Engineer: The target is the co-chaperone DjlA N-terminal domain-containing protein from a Deltaproteobacteria bacterium, possibly just one domain of it: MSLAEFFRSLSNKVRFATWIEEEQIALLKIVDDLYRADGHYAAEELEDFRQKLSISAVYQEDLEHMPVDKAMSILKQDPRKLDLAYTILAEAIYSDGRFVREEREYLDQLITRYQLDGAQLEKRLNRELRKAGNEDLT

The starting design is a 76-residue minibinder: QEDEDEDEEFEEAKEEFEDMFAIAIEAIKEILKKRRKEGGPLTPRDLRKILFLLSLKREGMEVFEKEEKRRRRRRQ

Here is the predicted structure of the unmutated complex.
Amino acid sequence: MSLAEFFRSLSNKVRFATWIEEEQIALLKIVDDLYRADGHYAAEELEDFRQKLSISAVYQEDLEHMPVDKAMSILKQDPRKLDLAYTILAEAIYSDGRFVREEREYLDQLITRYQLDGAQLEKRLNRELRKAGNEDLT
Amino acid sequence: QEDEDEDEEFEEAKEEFEDMFAIAIEAIKEILKKRRKEGGPLTPRDLRKILFLLSLKREGMEVFEKEEKRRRRRRQ
């Protein structure tokens, strides 16, 4: 990861930290459902991702009671926050260095159902793929 | 050529660090300003956000200063 990429990732965490609680829960709901769709990920991976965003497990019940339709409605209200959500989702997908079929299938259904910008999301995914291939630098 | 590429990468990183630093500081100021206006103590969630933002700011500063020292030594 380049130094500029490191600070960009840090800035994204700072921006996410400034969101109101409901917005944070909305994005974490989508991340949680993404990991559950794989069927092989445990709550530990979601908690690891939460720690990277410095969000405590206090949101667990909130995540369970947030419908996906509501989460997507919240995220789509602000294009800048939706754009950050695309970045964070791509980072979550590649958190273990790979993008598995179950995650791809879930993500494709999400894009179609909620009419998301698939091209923008693919850009973020490709960026994360390049980072994973270049992990040996520095 | 290679030194110029590294200088450009460092200048890009410096800009990203400065942006991150500014966002974190302003976020902390806004939390404190809101508490001053509303009165009462910091909520546990406000405190958690402030501590997280401070930790991100410190991490960024440490990495940036380490890289500045490394580049200065390399030029000597």

Where does it sit?

Analyst: Two binder helices lie against a largely helical site. The target offers hydrophobic Leu3, Phe6, Phe7, Leu10, Val14 and Ala17, with charged Arg8 and Glu21 and loop residues Trp19 and Ser54. Every structure and outcome here comes from computation, with no affinity measured. Each trial edits the running best, and its edits carry forward only if predicted to improve on it.

Engineer: Briefly: the binder's Glu12→Lys, Arg45→Tyr and Arg48→Leu, and binding?

Analyst: They are predicted to impair it. Binder Glu12 pairs with target Arg8, whereas lysine finds no steady partner. Binder Tyr45 trades a salt bridge with target Glu21 for packing and backbone hydrogen bonds, and position 48 remains peripheral. Losing the charge pairs may hurt, but no edit is isolated.

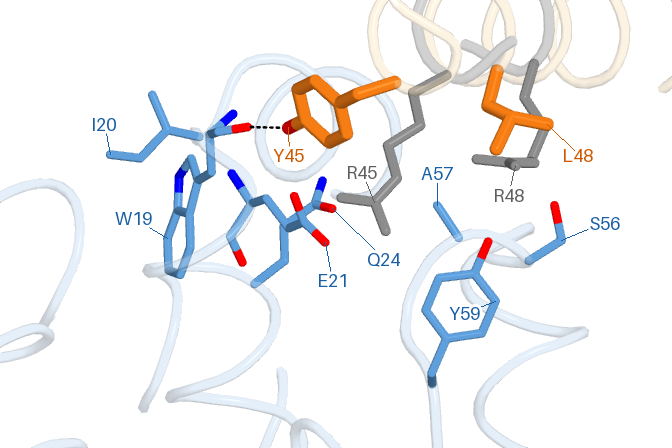
Binder Arg45→Tyr and Arg48→Leu near target Trp19, Glu21 and Ser56, with old side chains gray, new ones orange and target residues blue. These views use one predicted model apiece and draw its polar contacts as dashes; the text follows the consensus of the predictions, so the two can differ.

Engineer: After Gly60→Ser, how well does this binder bind?

Analyst: Probably about as well as before, by prediction. Glycine only grazes target Phe7 and Leu10, while serine rests against Phe7. Contacts along the first helix rearrange, and binder Glu16 loses its salt bridge to target Arg8, so gains and losses may cancel.

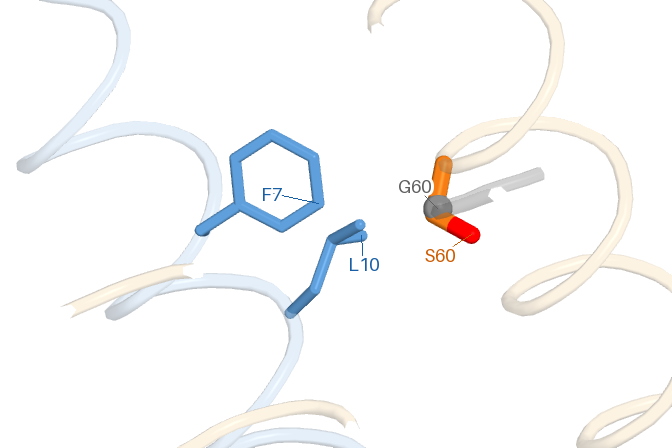
Binder Gly60→Ser beside target Phe7 and Leu10.

Engineer: Does Leu56→Asn improve binding to the target?

Analyst: No, it makes predicted binding far worse. Binder Leu56 lies against target Lys13 and Val14; with asparagine, the complex has no reliable placement. A shorter, polar side chain presumably cannot replace that hydrophobic packing.

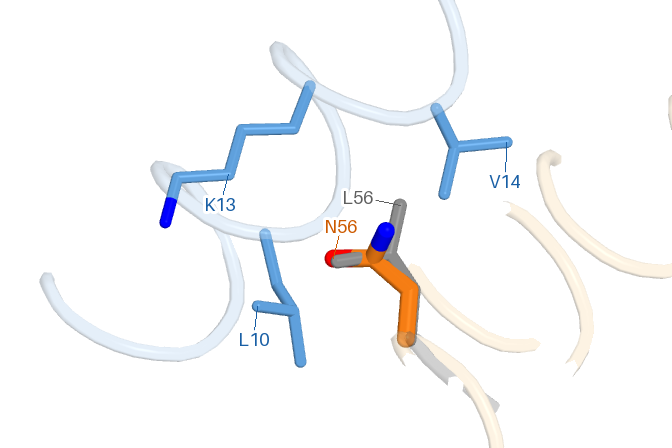
Binder Leu56→Asn with target Leu10, Lys13 and Val14.

Engineer: Evaluate the effect of Lys49→Arg on the binder's affinity.

Analyst: There is no discernible effect on computed affinity. Lysine hydrogen-bonds to the backbone of target Trp19, and arginine to that of Ala17. Either long, positive donor seems adequate, and lysine stays.

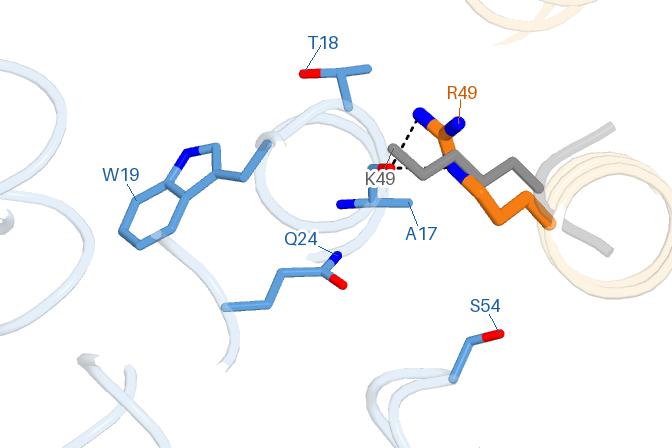
Binder Lys49→Arg near target Ala17 and Trp19.

Engineer: Briefly: Phe52→Tyr and binding?

Analyst: It is predicted to improve it. The binder's phenylalanine sits against target Ala17, Leu53 and Ser54. Tyrosine keeps the Ala17 and Ser54 contacts and adds a hydrogen bond to the backbone of target Lys52. The hydroxyl likely supplies a polar anchor while the ring still packs. This becomes the running best.

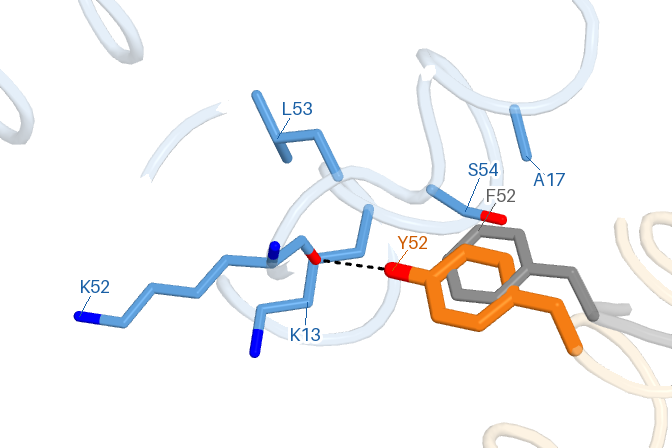
Binder Phe52→Tyr among target Ala17, Lys52, Leu53 and Ser54.

Engineer: After Gly60→Ala, how well does this binder bind?

Analyst: Probably less well than before, going by the model. Alanine reaches target Phe7, but first-helix contacts reshuffle, with binder Met20 leaving target Leu10. Serine also reaches Phe7 and is tolerated, so size alone is no explanation, and the contacts leave the difference unclear.

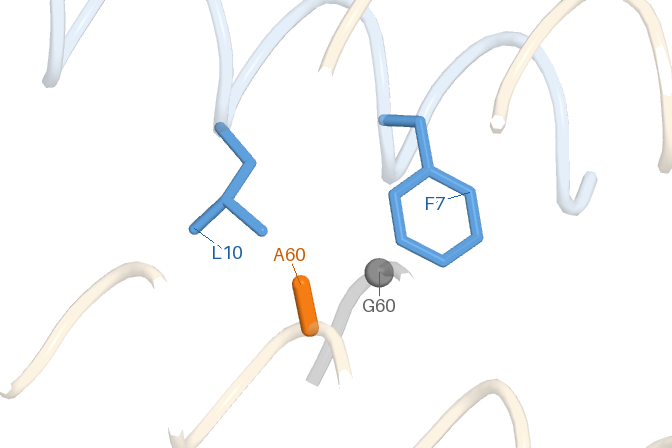
Binder Gly60→Ala beside target Phe7 and Leu10.

Engineer: Does Arg48→Phe improve binding to the target?

Analyst: No, predicted binding is much worse. Arginine just brushes target Ser56, and phenylalanine just brushes Ser54. Elsewhere, binder Arg45 picks up target Val58 and Asp62, while binder Lys49 loses its hydrogen bond to target Ala17 and binder Ala24 leaves Val14. The cost may be indirect, since the position's own contacts hardly explain it.

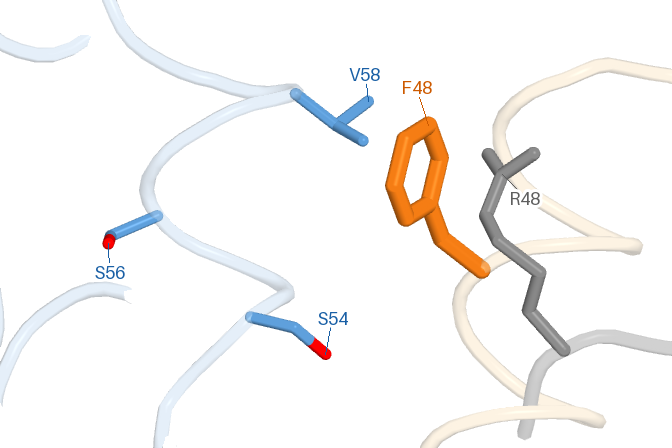
Binder Arg48→Phe near target Ser54, Ser56 and Val58.

Engineer: Evaluate the effect of Ala13→Glu, Ala27→Glu and Val63→Phe on the binder's affinity.

Analyst: Predicted affinity decreases sharply, and no dependable docked structure emerges. In the running best, binder Ala13 fits against target Leu3 and Ala4, binder Val63 against Phe6 and Phe7, and binder Ala27 skirts Thr18. Added bulk or charge could disrupt those fits, though the blame cannot be divided.

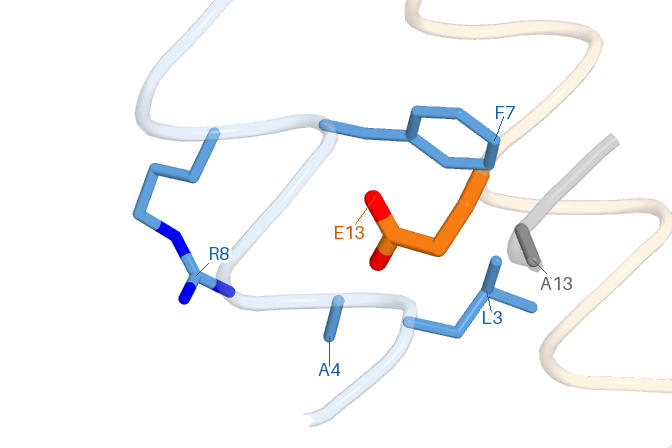
Binder Ala13→Glu with target Leu3, Ala4, Phe7 and Arg8.

Engineer: Briefly: Lys49→Leu, Tyr52→Thr and Val63→Ile, and binding?

Analyst: The prediction is that they impair it. Binder Leu49 still touches target Ala17 but cannot hydrogen-bond through its side chain. Binder Thr52 keeps only target Ser54, losing Ala17 and the Lys52 backbone. Binder Ile63 adds target Leu10, and the whole binder shifts. The lost anchors may outweigh the extra packing.

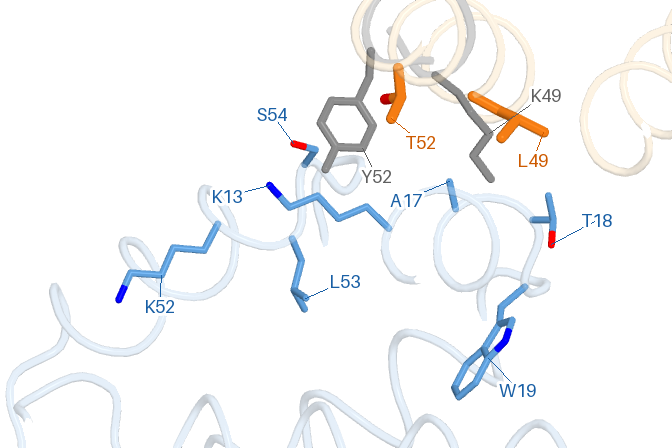
Binder Tyr52→Thr and Lys49→Leu near target Ala17, Lys52 and Ser54.

Engineer: After Val63→Ser, how well does this binder bind?

Analyst: The model suggests less well than before. Valine spans target Phe6 and Phe7, while serine holds only Phe6. A small polar group probably covers these aromatic rings poorly.

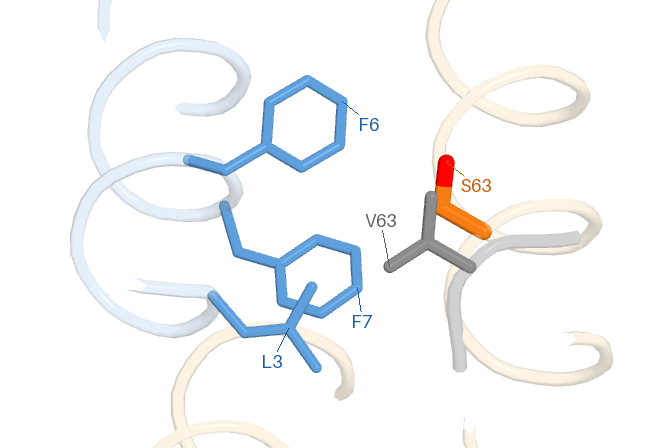
Binder Val63→Ser beside target Leu3, Phe6 and Phe7.

Engineer: Does Glu59→Gln improve binding to the target?

Analyst: No, it makes computed binding worse. Glutamate lies against target Phe6, whereas glutamine only skims Phe6 and Leu10. Binder Leu56 gains target Leu10, but binder Ala24 loses Val14. The side chains are similar in shape, so charge may matter, although no salt bridge accounts for it.

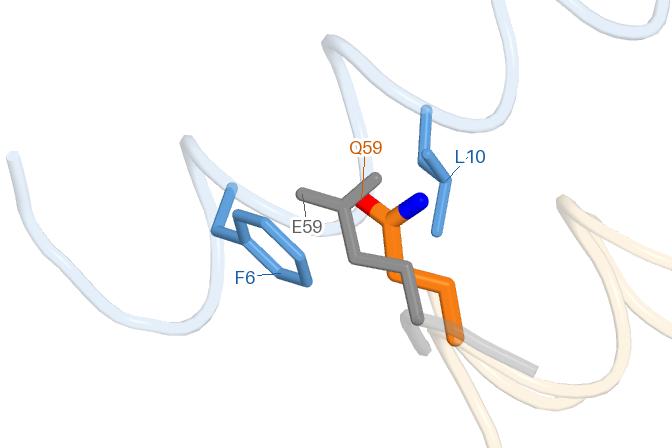
Binder Glu59→Gln beside target Phe6 and Leu10.

Engineer: Evaluate the effect of Leu56→Gln on the binder's affinity.

Analyst: Expected affinity decreases greatly. Glutamine keeps target Val14 and exchanges Lys13 for Leu10, while binder Tyr52 loses its hydrogen bond and binder Ala24 comes off target Val14. As with asparagine, an amide seems ill suited to this greasy patch, even when it reaches the surface.

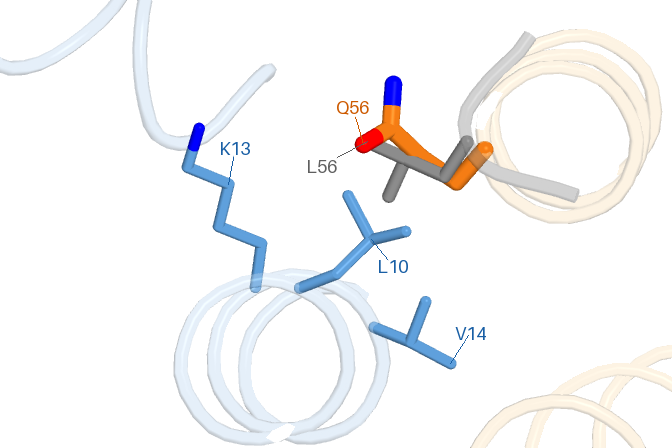
Binder Leu56→Gln with target Leu10, Lys13 and Val14.

Engineer: Briefly: Arg48→Lys and binding?

Analyst: No predicted effect, so arginine stays. Lysine remains at the margin, near target Ser54 and Ser56, though binder Met20 slips off target Val14 and binder Val63 off Phe7. Compared with phenylalanine, this suggests a flexible, positive side chain suits the rim.

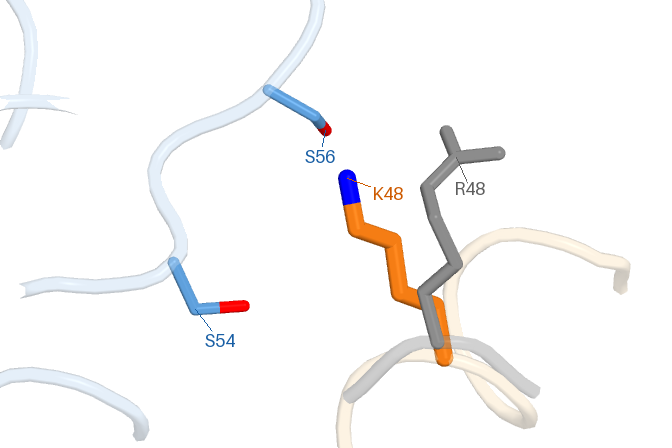
Binder Arg48→Lys near target Ser54 and Ser56.

Engineer: After Ile23→Ser, Tyr52→Thr and Leu56→Gly, how well does this binder bind?

Analyst: Probably far less well, and the prediction gives no trustworthy placement. The edits trim away binder side chains that cover target Lys13, Val14, Arg15 and Ala17, along with the tyrosine's hydrogen bond. Glycine can also weaken a helix. Any of these could contribute.

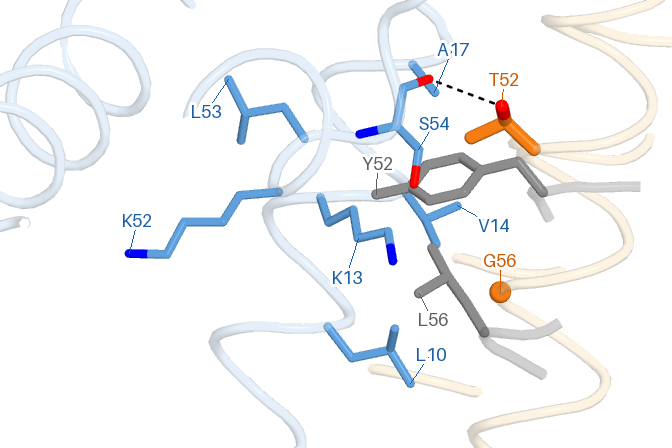
Binder Tyr52→Thr and Leu56→Gly near target Lys13, Val14, Ala17 and Lys52.

Engineer: Do Glu16→Val, Phe17→His and Leu56→Ile improve binding to the target?

Analyst: No, they make modelled binding far worse. Binder Val16 replaces a salt bridge to target Arg8 with packing on Phe7 and Arg8. Binder His17 still meets target Phe7, and binder Ile56 moves from target Lys13 to Leu10, keeping Val14. Valine and isoleucine branch near the backbone, which helices tend to dislike, but the contacts single out no cause.

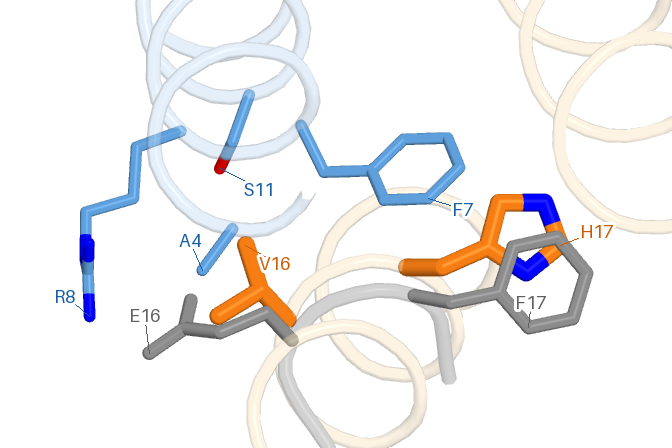
Binder Glu16→Val and Phe17→His near target Phe7 and Arg8.

Engineer: Evaluate the effect of Glu16→Ala, Phe17→Tyr and Ile23→Leu on the binder's affinity.

Analyst: Predicted affinity increases, and all three edits enter the running best. Binder Ala16 gives up the salt bridge with target Arg8 and nestles against Ala4 and Phe7. Binder Tyr17 stays on target Phe7, and binder Leu23 adds target Ser11 to Val14 and Arg15. Closer fit and helix-friendly side chains may help, but the credit belongs to the set.

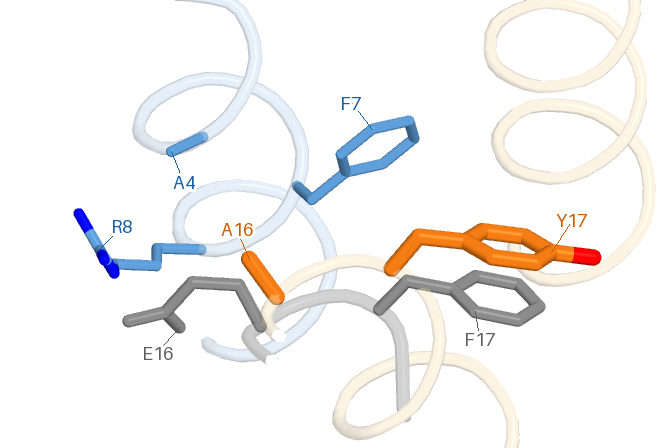
Binder Glu16→Ala and Phe17→Tyr near target Ala4, Phe7 and Arg8.

Engineer: Briefly: Glu12→Trp, Leu56→Phe and Phe64→Tyr, and binding?

Analyst: They are expected to impair it severely. Binder Trp12 loses target Ala4 and the Arg8 salt bridge, and binder Tyr64 scarcely reaches target Phe7. Binder Phe56 adds target Leu10, yet binder Ala16 comes off target Ala4 and Phe7. Together, the larger side chains may pry the first helix loose.

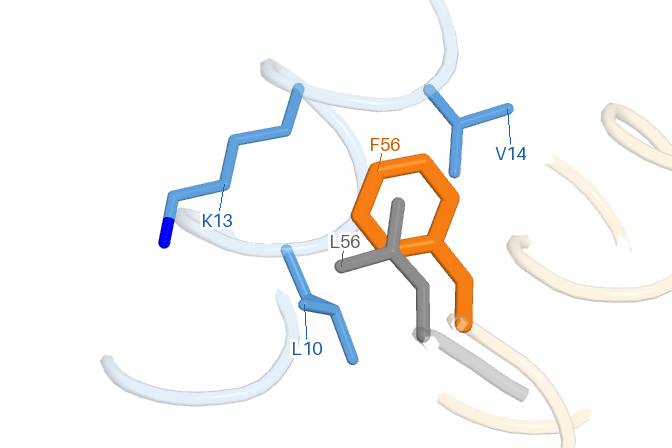
Binder Leu56→Phe with target Leu10, Lys13 and Val14.

Engineer: After Arg35→Ala, how well does this binder bind?

Analyst: Probably about as well as before, in the model. Neither side chain makes lasting contact with the target, which likely explains the indifference. Arginine stays.

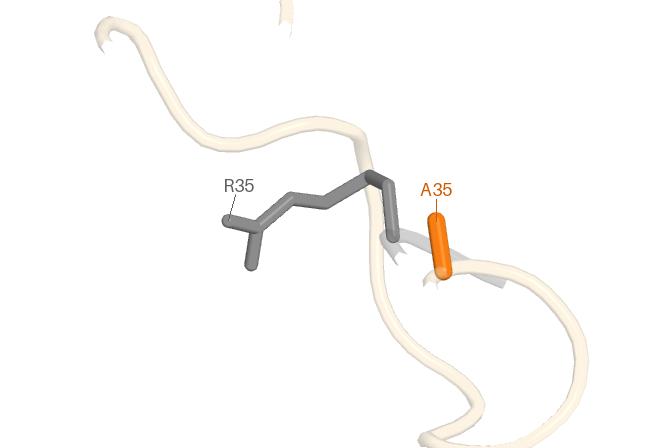
Binder Arg35→Ala, with no target residue close enough to draw.

Engineer: Do Ala16→Lys, Arg45→Tyr and Leu56→Gln improve binding to the target?

Analyst: No, predicted binding becomes far worse. Binder Lys16 loses target Phe7 and brings positive charge close to Arg8. Binder Tyr45 swaps the salt bridge with target Glu21 for hydrogen bonds to its backbone and to Gln24, plus packing on Tyr59. Binder Gln56 holds only target Leu10. That edit is very costly alone in an earlier design, so it may explain much of this.

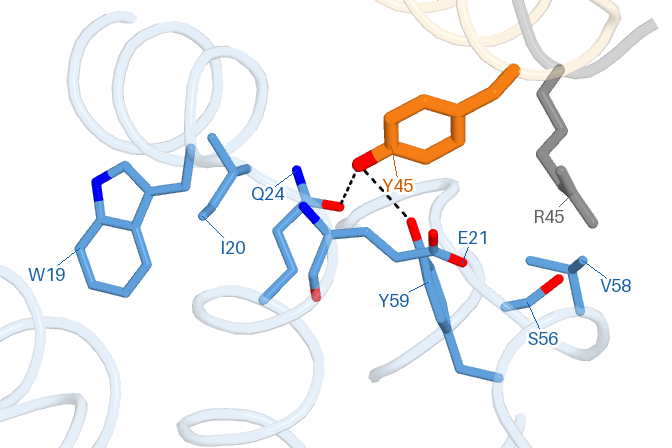
Binder Arg45→Tyr near target Glu21, Gln24 and Tyr59.

Engineer: Which design is best overall?

Analyst: The one carrying Phe52→Tyr, Glu16→Ala, Phe17→Tyr and Ile23→Leu. It is predicted to bind far better than the starting design, with a confidently modelled interface: QEDEDEDEEFEEAKEAYEDMFALAIEAIKEILKKRRKEGGPLTPRDLRKILYLLSLKREGMEVFEKEEKRRRRRRQ

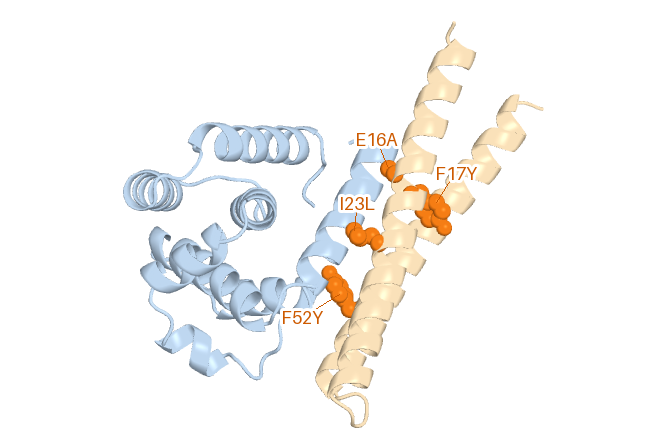
The whole final complex, with the target pale blue, the binder pale orange and side chains that differ from the start as orange spheres.

Engineer: What does this target want from a binder?

Analyst: The predictions favor well-fitted hydrophobic packing with polar anchors around it. On the binder's second helix, that means leucine at 56 against target Lys13 and Val14, valine at 63 against Phe6 and Phe7, and glutamate at 59 beside Phe6. Tyrosine at 52 reaches the target's Lys52 backbone, and lysine or arginine serves as a donor at 49. Binder Leu53 and Phe64 also cover target Val14 and Phe7, though neither is changed alone.

On the first helix, the favored combination is alanine at 16 and tyrosine at 17 against target Phe7, with leucine at 23 along Ser11, Val14 and Arg15. The best design also keeps binder Ala13 small and pairs binder Glu12 with target Arg8 and binder Arg45 with target Glu21, although the evidence for these comes only from combined edits.

The predictions argue against amides at binder positions 56 and 59, serine at 63, alanine at 60 and phenylalanine at 48. Positive charge near target Arg8 also looks unfavorable, with less certainty. A new contact is no guarantee of better predicted binding, because it often comes with lost contacts elsewhere.